A binder for this site has to cover exposed hydrophobic side chains on a set of strands while also accommodating the arginines and loop backbone around them. The target is the UPF0311 protein OHS58_03500 from Actinomycetes, possibly a single domain of it, and the binder is a helical miniprotein of 70 residues. None of these binders was made or assayed; all structures and binding effects are computed.

Target sequence: MTHPELTMELVARLEVLIAEPIDAGVTPAGHRRVIPITGGRVDGPRVTGEVLGIGADWSVVRGDGVAAVTAKYLIRTDDGVVLTVTNPGAFTAPGIVTSPRIEAPEGPYAWLNDAVLVGTLVPLLDGARPRGVSLQFHQVRVK

Starting binder: GKEEMIKEAKEMIAYLEKNPDSEDARQLYADLKDLLDILENEDPNEPPRSPLYPFVLSYFAYRFRQIKAQ

In silico complex, binder last:
Amino acid sequence: MTHPELTMELVARLEVLIAEPIDAGVTPAGHRRVIPITGGRVDGPRVTGEVLGIGADWSVVRGDGVAAVTAKYLIRTDDGVVLTVTNPGAFTAPGIVTSPRIEAPEGPYAWLNDAVLVGTLVPLLDGARPRGVSLQFHQVRVK
Amino acid sequence: GKEEMIKEAKEMIAYLEKNPDSEDARQLYADLKDLLDILENEDPNEPPRSPLYPFVLSYFAYRFRQIKAQ
Repeated sequence: MTHPELTMELVARLEVLIAEPIDAGVTPAGHRRVIPITGGRVDGPRVTGEVLGIGADWSVVRGDGVAAVTAKYLIRTDDGVVLTVTNPGAFTAPGIVTSPRIEAPEGPYAWLNDAVLVGTLVPLLDGARPRGVSLQFHQVRVK
Repeated sequence: GKEEMIKEAKEMIAYLEKNPDSEDARQLYADLKDLLDILENEDPNEPPRSPLYPFVLSYFAYRFRQIKAQ
């Protein structure tokens, strides 16, 4: 018996813009700091559009010191379809790897509902000050 | 914490001061100095103001490892 080989194909490059964190303090979940998402851009090859200015990253530093993130936001495609993104992750070396899920209505993007996606994340910086994040979403497929 | 972040940034800066050979090394040095300045201008007894600064440092550490592997 042989397991199938996997491959990864780029779905989209995203630039997600943020505002100053809102500090909700130390809670039983950890130190909660919510990062508003103010907009952004999505460039293909398979999804092209804009990040809508509603959403946030629900960042928490857990009791074990690990910073966990969960972003939730909307994309409007250039052809007018609204997609819902939920993107959890944790900060790990050598970078941030996430497991995005994209919910799509019936139509040309419906394949996203069943896609297995992985994401990578790097900061968008002005000097050392983060103004957003750059992401790449890849679909994992059987070769 | 912030104290460990400052220490890590200073260690990378010290290496890059002695090893400025590539454009990537010189750019990372400048970026780390900027981060260090931000962190040192905050209250040393408080955590970093933004949860993104540990992420920024982690990314700079990734770039540092790439430079050292050249």

Each trial makes substitutions in the template, meaning the best binder so far. At the start, the binder's third helix lies against the strands, the loop before it meets target Arg33, and its second helix reaches target Ala128.

Trial 1 changes Leu52 to Asn and Tyr59 to Asn, both in the third helix. The leucine rests on target Ile35 and Pro130, the tyrosine on target Val122 and Pro123. The calculation strongly disfavors the pair. Asn52 retains only Pro130 and Asn59 only Pro123, which binder Val56 no longer touches. Short polar amides probably cover this nonpolar surface poorly, though their separate costs are unknown.

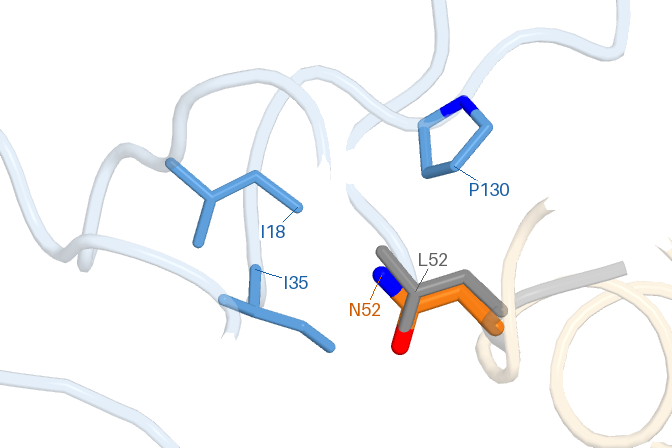
Leu52 to Asn, with the old side chain gray, the new one orange, and target Ile18, Ile35 and Pro130 blue. Dashes in these pictures mark polar contacts in a single prediction; the text counts only contacts that most of the models share.

Trial 2 takes Pro51 to Asp in the loop and Tyr53 to Ile just beyond it. The proline nestles among target Pro21, Arg33, Ile35 and Ser59, and the tyrosine touches target Pro130. This variant scores below the template. Asp51 forms a salt bridge with Arg33 but leaves Ile35 and Ser59, and Ile53 only grazes the target. Hydrogen bonds from binder Pro48 to Arg33 and binder Asp34 to target Ala128 also disappear. The new charge pair apparently cannot repay the lost fit.

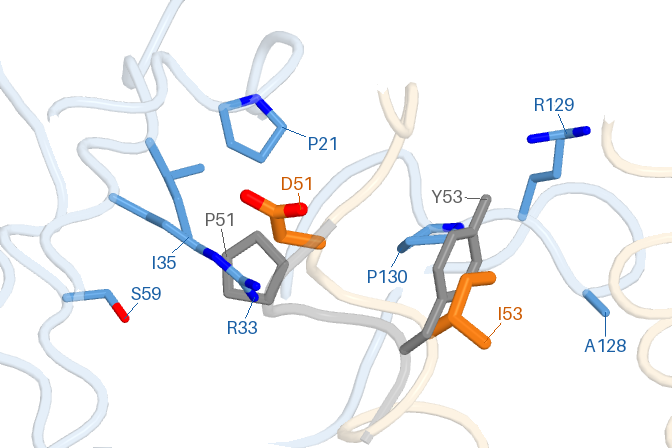
Pro51 to Asp and Tyr53 to Ile, near target Pro21, Arg33, Ile35 and Pro130.

Trial 3 combines Asp34 to Leu, Phe55 to Leu and Tyr62 to Trp. Asp34, in the second helix, hydrogen-bonds to the backbone of target Ala128. In the third helix, Phe55 sits among target Phe91, Ile96, Leu121, Val122 and Pro123, while Tyr62 has no lasting partner. Predicted binding is essentially unchanged. Leu34 gives up the hydrogen bond and touches target Gly127, and Trp62 stays free. Leu55 keeps Phe91, Leu121 and Pro123 and gains a main-chain hydrogen bond to Phe91, so gains and losses may cancel.

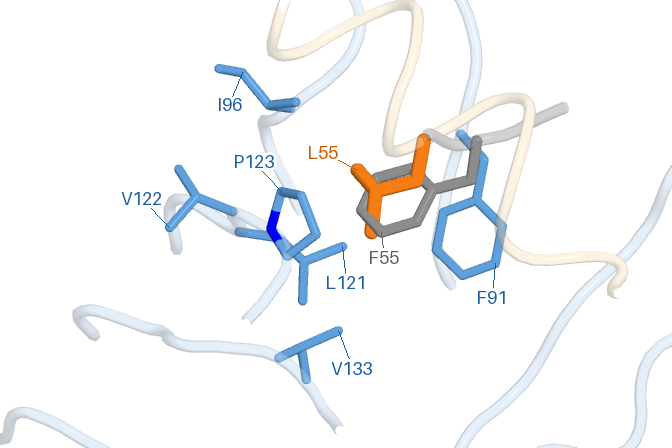
Phe55 to Leu, beside target Phe91, Ile96, Leu121 and Pro123.

Trial 4 changes Ile38 to Leu, Phe55 to Met and Tyr62 to Phe. Ile38 leans from the second helix onto target Ala128 and Arg129; the other two start as before. The result scores about level with the template. Leu38 keeps both partners, Phe62 finds none, and Met55 trades target Val122 for Val133, while binder Asp34 loses its hydrogen bond. The patch around position 55 seems to accept different hydrophobic shapes.

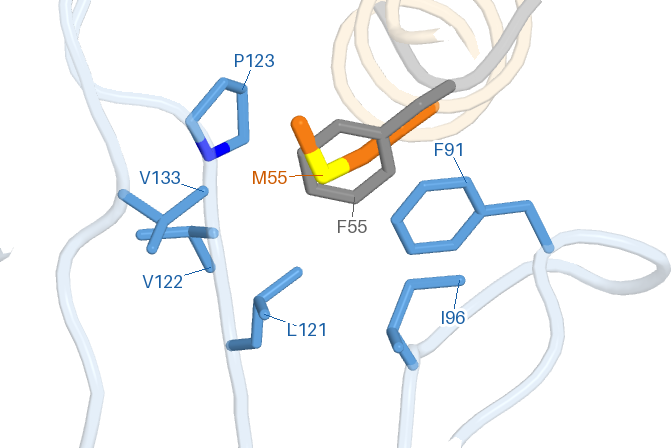
Phe55 to Met, among target Phe91, Leu121, Pro123 and Val133.

Trial 5 pairs Phe55 to Val, in that same patch, with Tyr62 to Trp at the unengaged position. Again the calculation has no real preference. Val55 reaches only target Phe91, and Trp62 brushes target Pro94. The contacts do not explain why shedding so much packing costs so little.

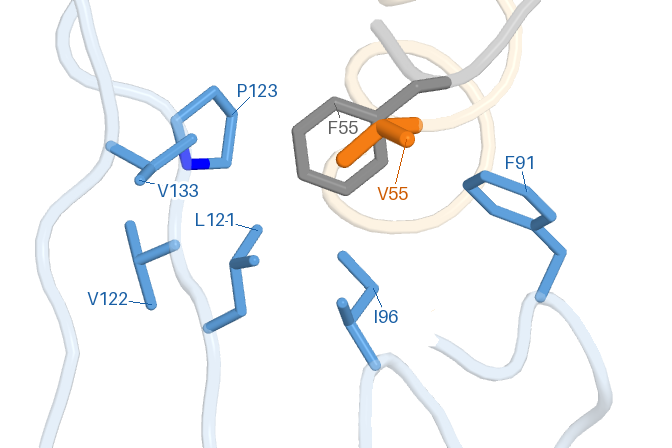
Phe55 to Val, with target Phe91, Ile96, Leu121 and Pro123.

Trial 6 introduces Asp34 to Glu, Leu52 to Met and Phe55 to Leu. The old residues meet, respectively, target Ala128, target Ile35 and Pro130, and the target's Phe91 patch. This binder is predicted to bind more tightly and becomes the template. Glu34 preserves the hydrogen bond to Ala128 and adds a salt bridge with target Arg129. Met52 keeps the leucine's partners and extends to target Ile18 and Val133, while Leu55 holds most of its patch. Longer reach at 34 and 52 is a plausible explanation, but no substitution is isolated.

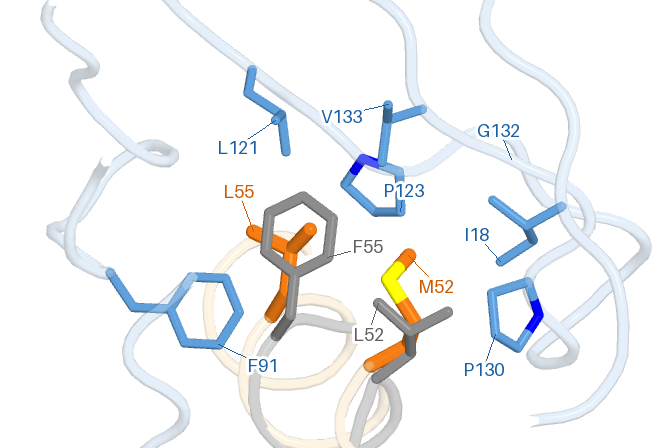
Phe55 to Leu and Leu52 to Met, with target Ile18, Phe91, Pro130 and Val133.

Trial 7 changes Pro48 to Met, Met52 to Phe and Tyr62 to Trp. The Pro48 backbone hydrogen-bonds to target Arg33, Met52 spans target Ile18, Ile35, Pro130 and Val133, and Tyr62 here rests on target Pro94. The variant scores far below the template. Met48 and Phe52 keep the same partners and Trp62 still skims Pro94, so the contacts offer little explanation. A rigid ring may fit poorly at 52, or the loop may miss the proline's stiffness.

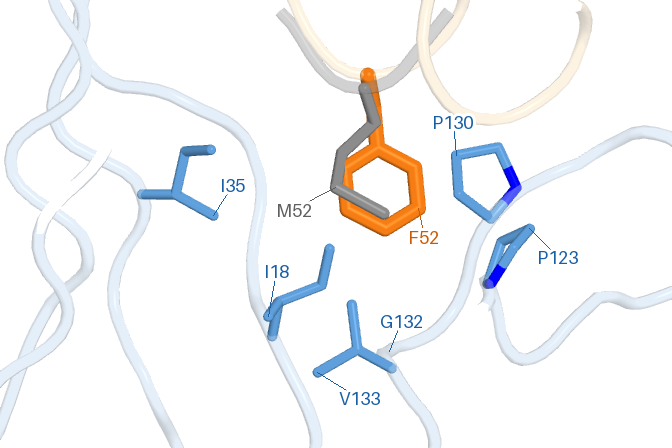
Met52 to Phe, among target Ile18, Ile35, Pro130 and Val133.

Trial 8 takes Gly1 to Arg at the free amino terminus and Leu55 to Asp, where the leucine touches target Phe91, Ile96, Leu121 and Pro123. Binding is predicted to be weaker. Arg1 does not engage the target, and Asp55 retains only Phe91. The likely cost is placing a carboxylate, which prefers water, against nonpolar side chains.

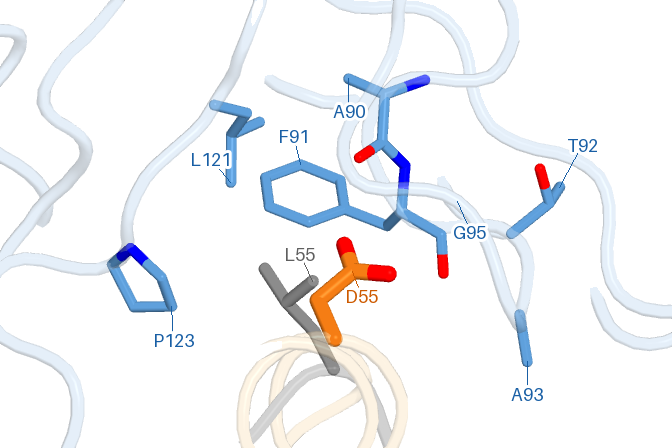
Leu55 to Asp, near target Phe91, Leu121 and Pro123.

In trial 9 the substitutions are Tyr53 to Trp, over target Pro130, and Phe64 to Tyr, away from the interface. The design scores much like the template. Trp53 stays on Pro130, Tyr64 makes no contact, and binder Met52 slips off target Val133. The larger ring appears to find nothing more to cover.

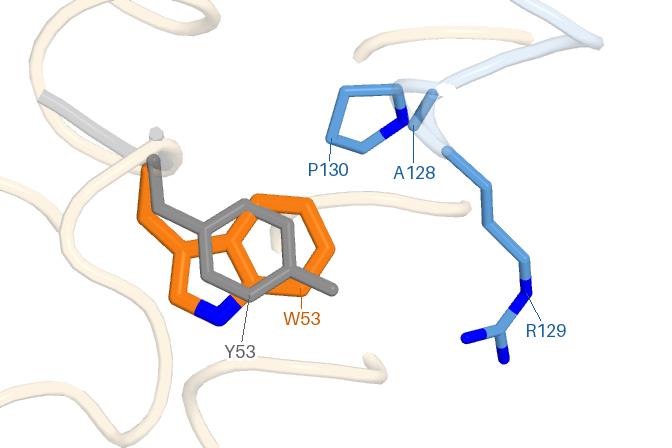
Tyr53 to Trp, beside target Ala128, Arg129 and Pro130.

Trial 10 changes Pro48 to Glu and Arg49 to Lys, loop residues whose backbones hydrogen-bond to target Arg33. The pair is neither favored nor disfavored. Lys49 keeps its bond, whereas Glu48 only grazes target Asp23 and Arg33. A backbone contact can plausibly survive a change of side chain, and proline is evidently not indispensable at 48.

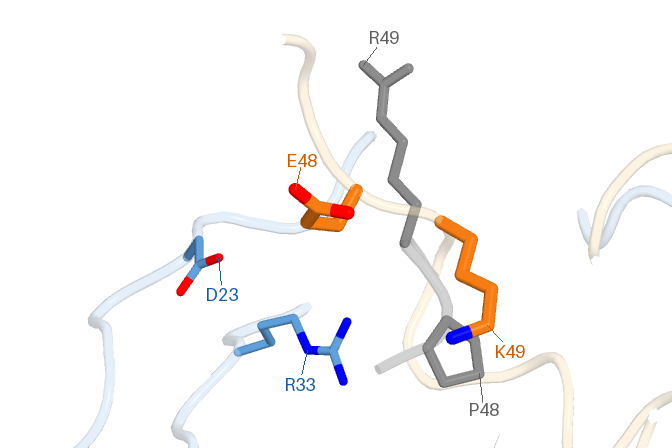
Pro48 to Glu and Arg49 to Lys near target Asp23 and Arg33, with the old binder superposed on the new pose.

Trial 11 brings together Ile38 to Asp, Pro48 to Ser and Leu55 to Asn. In the template these meet target Arg129, Arg33 and the Phe91 patch, respectively. The variant is predicted to bind far more weakly. Asp38 forms a salt bridge with Arg129, but binder Glu34 loses its own, and binder Arg49 ends up near that same positive charge. Ser48 lacks the bond to Arg33, Asn55 touches only Phe91, and Met52 leaves target Ile18 and Val133. One salt bridge seems merely to replace another while the hydrophobic packing erodes.

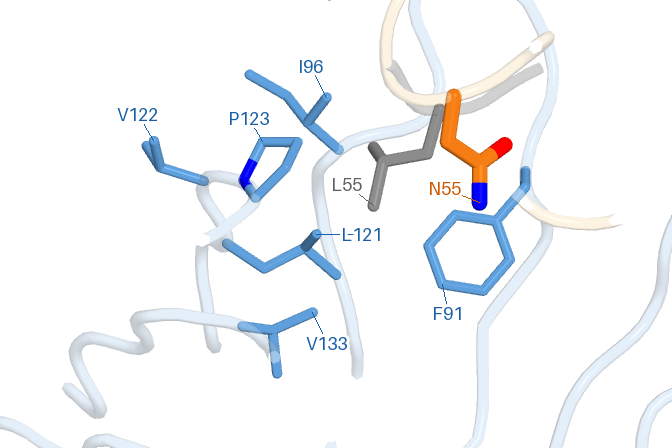
Leu55 to Asn, with target Phe91, Ile96, Leu121 and Pro123.

Trial 12 changes Pro51 to Lys and Arg65 to His. The proline lies against target Pro21, Arg33, Ile35 and Ser59; the arginine, late in the third helix, just reaches target Pro94. These are heavily disfavored by the calculation. Lys51 makes only glancing contact with Pro21 and Arg33, His65 has no partner, and both the Pro48 hydrogen bond and the Glu34 salt bridge vanish. Together with trial 2, this suggests that the site suits a compact proline better than a charge of either sign.

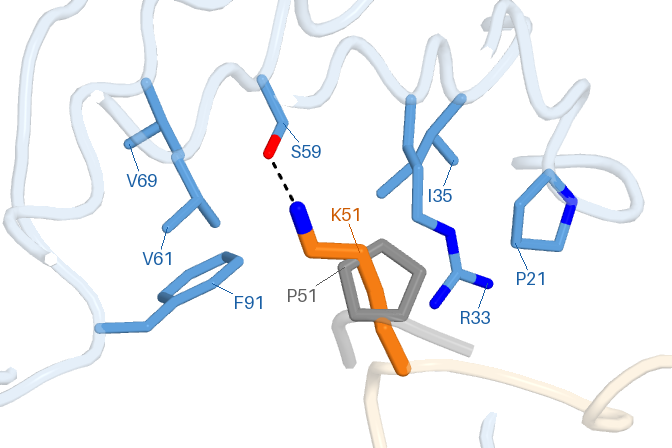
Pro51 to Lys, near target Pro21, Arg33, Ile35 and Ser59.

Trial 13 takes Tyr53 to Asp and Phe60 to His. Tyr53 covers target Pro130, and Phe60, two turns along the helix, covers target Leu125 and Ala128. The design scores below the template. Asp53 loses touch with the target, His60 scarcely reaches Leu125, and the Glu34 salt bridge breaks. The large aromatic rings probably help seat the helix in a way these more polar replacements cannot.

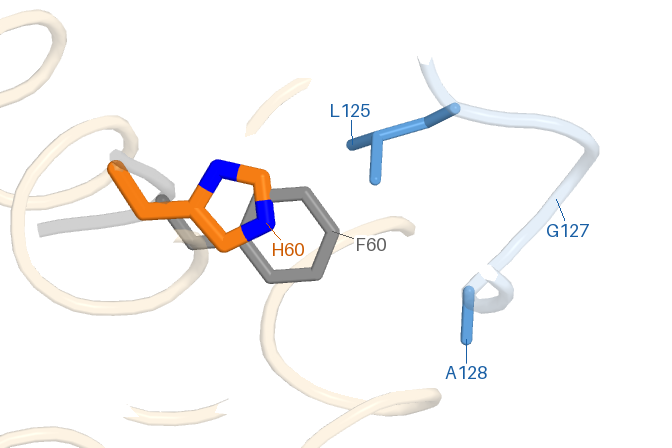
Phe60 to His, beside target Leu125, Gly127 and Ala128.

Trial 14 changes Asp31 to Gln in the second helix and Ser58 to Leu in the third. Asp31 lightly touches target Gly127 and Ala128, as Ser58 does target Thr92, Ala93 and Pro94. The calculation favors this variant, which becomes the template. Gln31 hydrogen-bonds to the Gly127 backbone and Leu58 settles against Thr92 and Ala93, although binder Leu55 leaves target Ile96. Both longer side chains seem to close gaps at the rim, and either could account for the gain.

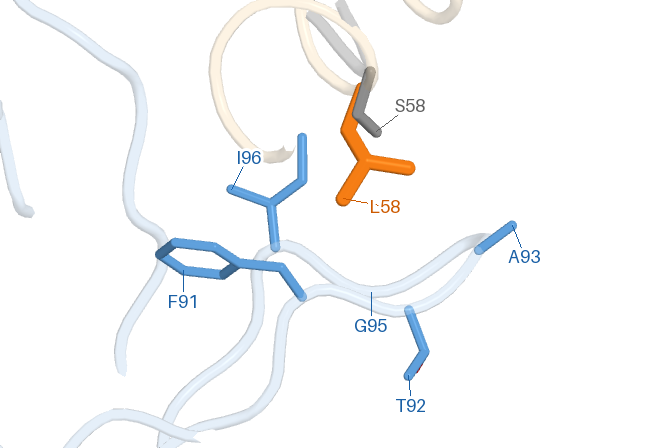
Ser58 to Leu, with target Phe91, Thr92, Ala93 and Ile96.

Trial 15 pairs Ser22 to Thr, in a binder loop, with Tyr62 to Trp. Neither old residue holds a steady contact in this template. Predicted binding stays about the same. The new residues are also clear of the target, which presumably explains the indifference.

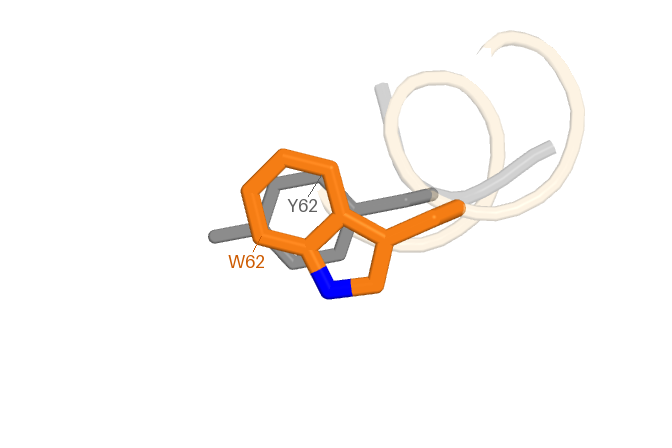
Tyr62 to Trp, with no target residue near enough to draw.

Trial 16 combines Tyr62 to Trp with Gln66 to Lys, both unengaged positions in the third helix. It scores on a par with the template. Trp62 now lies against target Pro94 while Lys66 remains free, so this peripheral contact seems to be worth little.

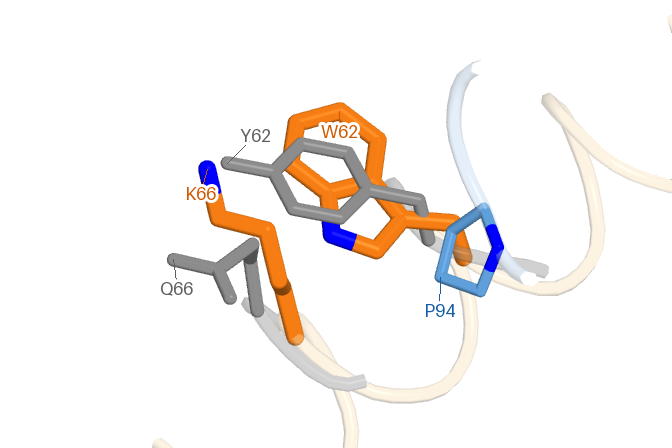
Tyr62 to Trp and Gln66 to Lys, with target Pro94.

Trial 17 changes the binder's loop residue Asp21 to Asn along with Tyr62 to Trp, again positions without a lasting partner. The calculation sees no appreciable difference. Neither replacement engages the target, probably because both lie outside the main interface.

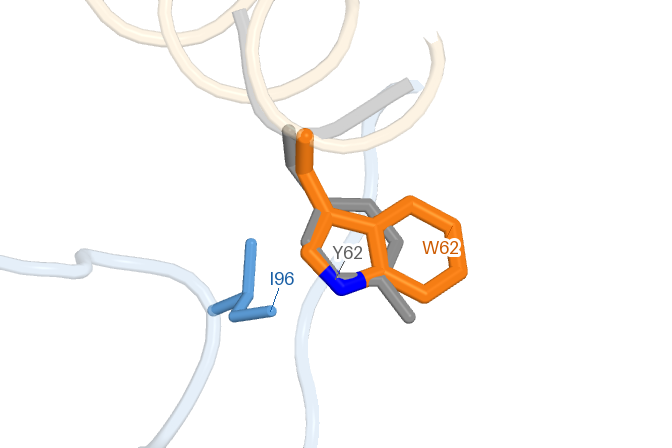
Tyr62 to Trp, with target Ile96.

The best design overall is the template from trial 14, which is predicted to bind far more tightly than the start and has a confidently modelled interface. It carries Asp34 to Glu, Leu52 to Met and Phe55 to Leu from trial 6, plus Asp31 to Gln and Ser58 to Leu.

Final binder: GKEEMIKEAKEMIAYLEKNPDSEDARQLYAQLKELLDILENEDPNEPPRSPMYPLVLLYFAYRFRQIKAQ

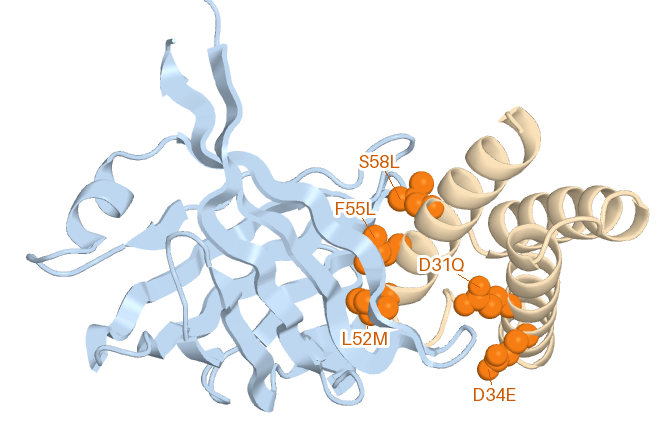
The whole final complex, with the target pale blue, the binder pale orange and side chains that differ from the start as orange spheres.

The predictions favor a binder that presents a hydrophobic helical face to this target. Its center is a flexible nonpolar residue at 52, with methionine reaching target Ile18, Ile35, Pro130 and Val133, and a nonpolar residue at 55, whose exact shape matters less, against target Phe91. Binder Val56 and the aromatic rings at 53, 59 and 60 cover the target stretch from Val122 to Pro130. In the preceding loop, the favored arrangement is proline at 51 with backbone hydrogen bonds to target Arg33.

At the rim, the favored designs have side chains long enough to reach their partners: Gln31 to the target's Gly127 backbone, Glu34 to its Ala128 and Arg129, and Leu58 to its Thr92 and Ala93. Enlarging position 62 brings no predicted benefit. Variants with a charge at 51, Asn or Phe at 52, Asp or Asn at 55, or smaller polar residues in place of the interface aromatics are all disfavored, though always alongside other substitutions. The predictions also argue against gaining a salt bridge at the expense of hydrophobic packing.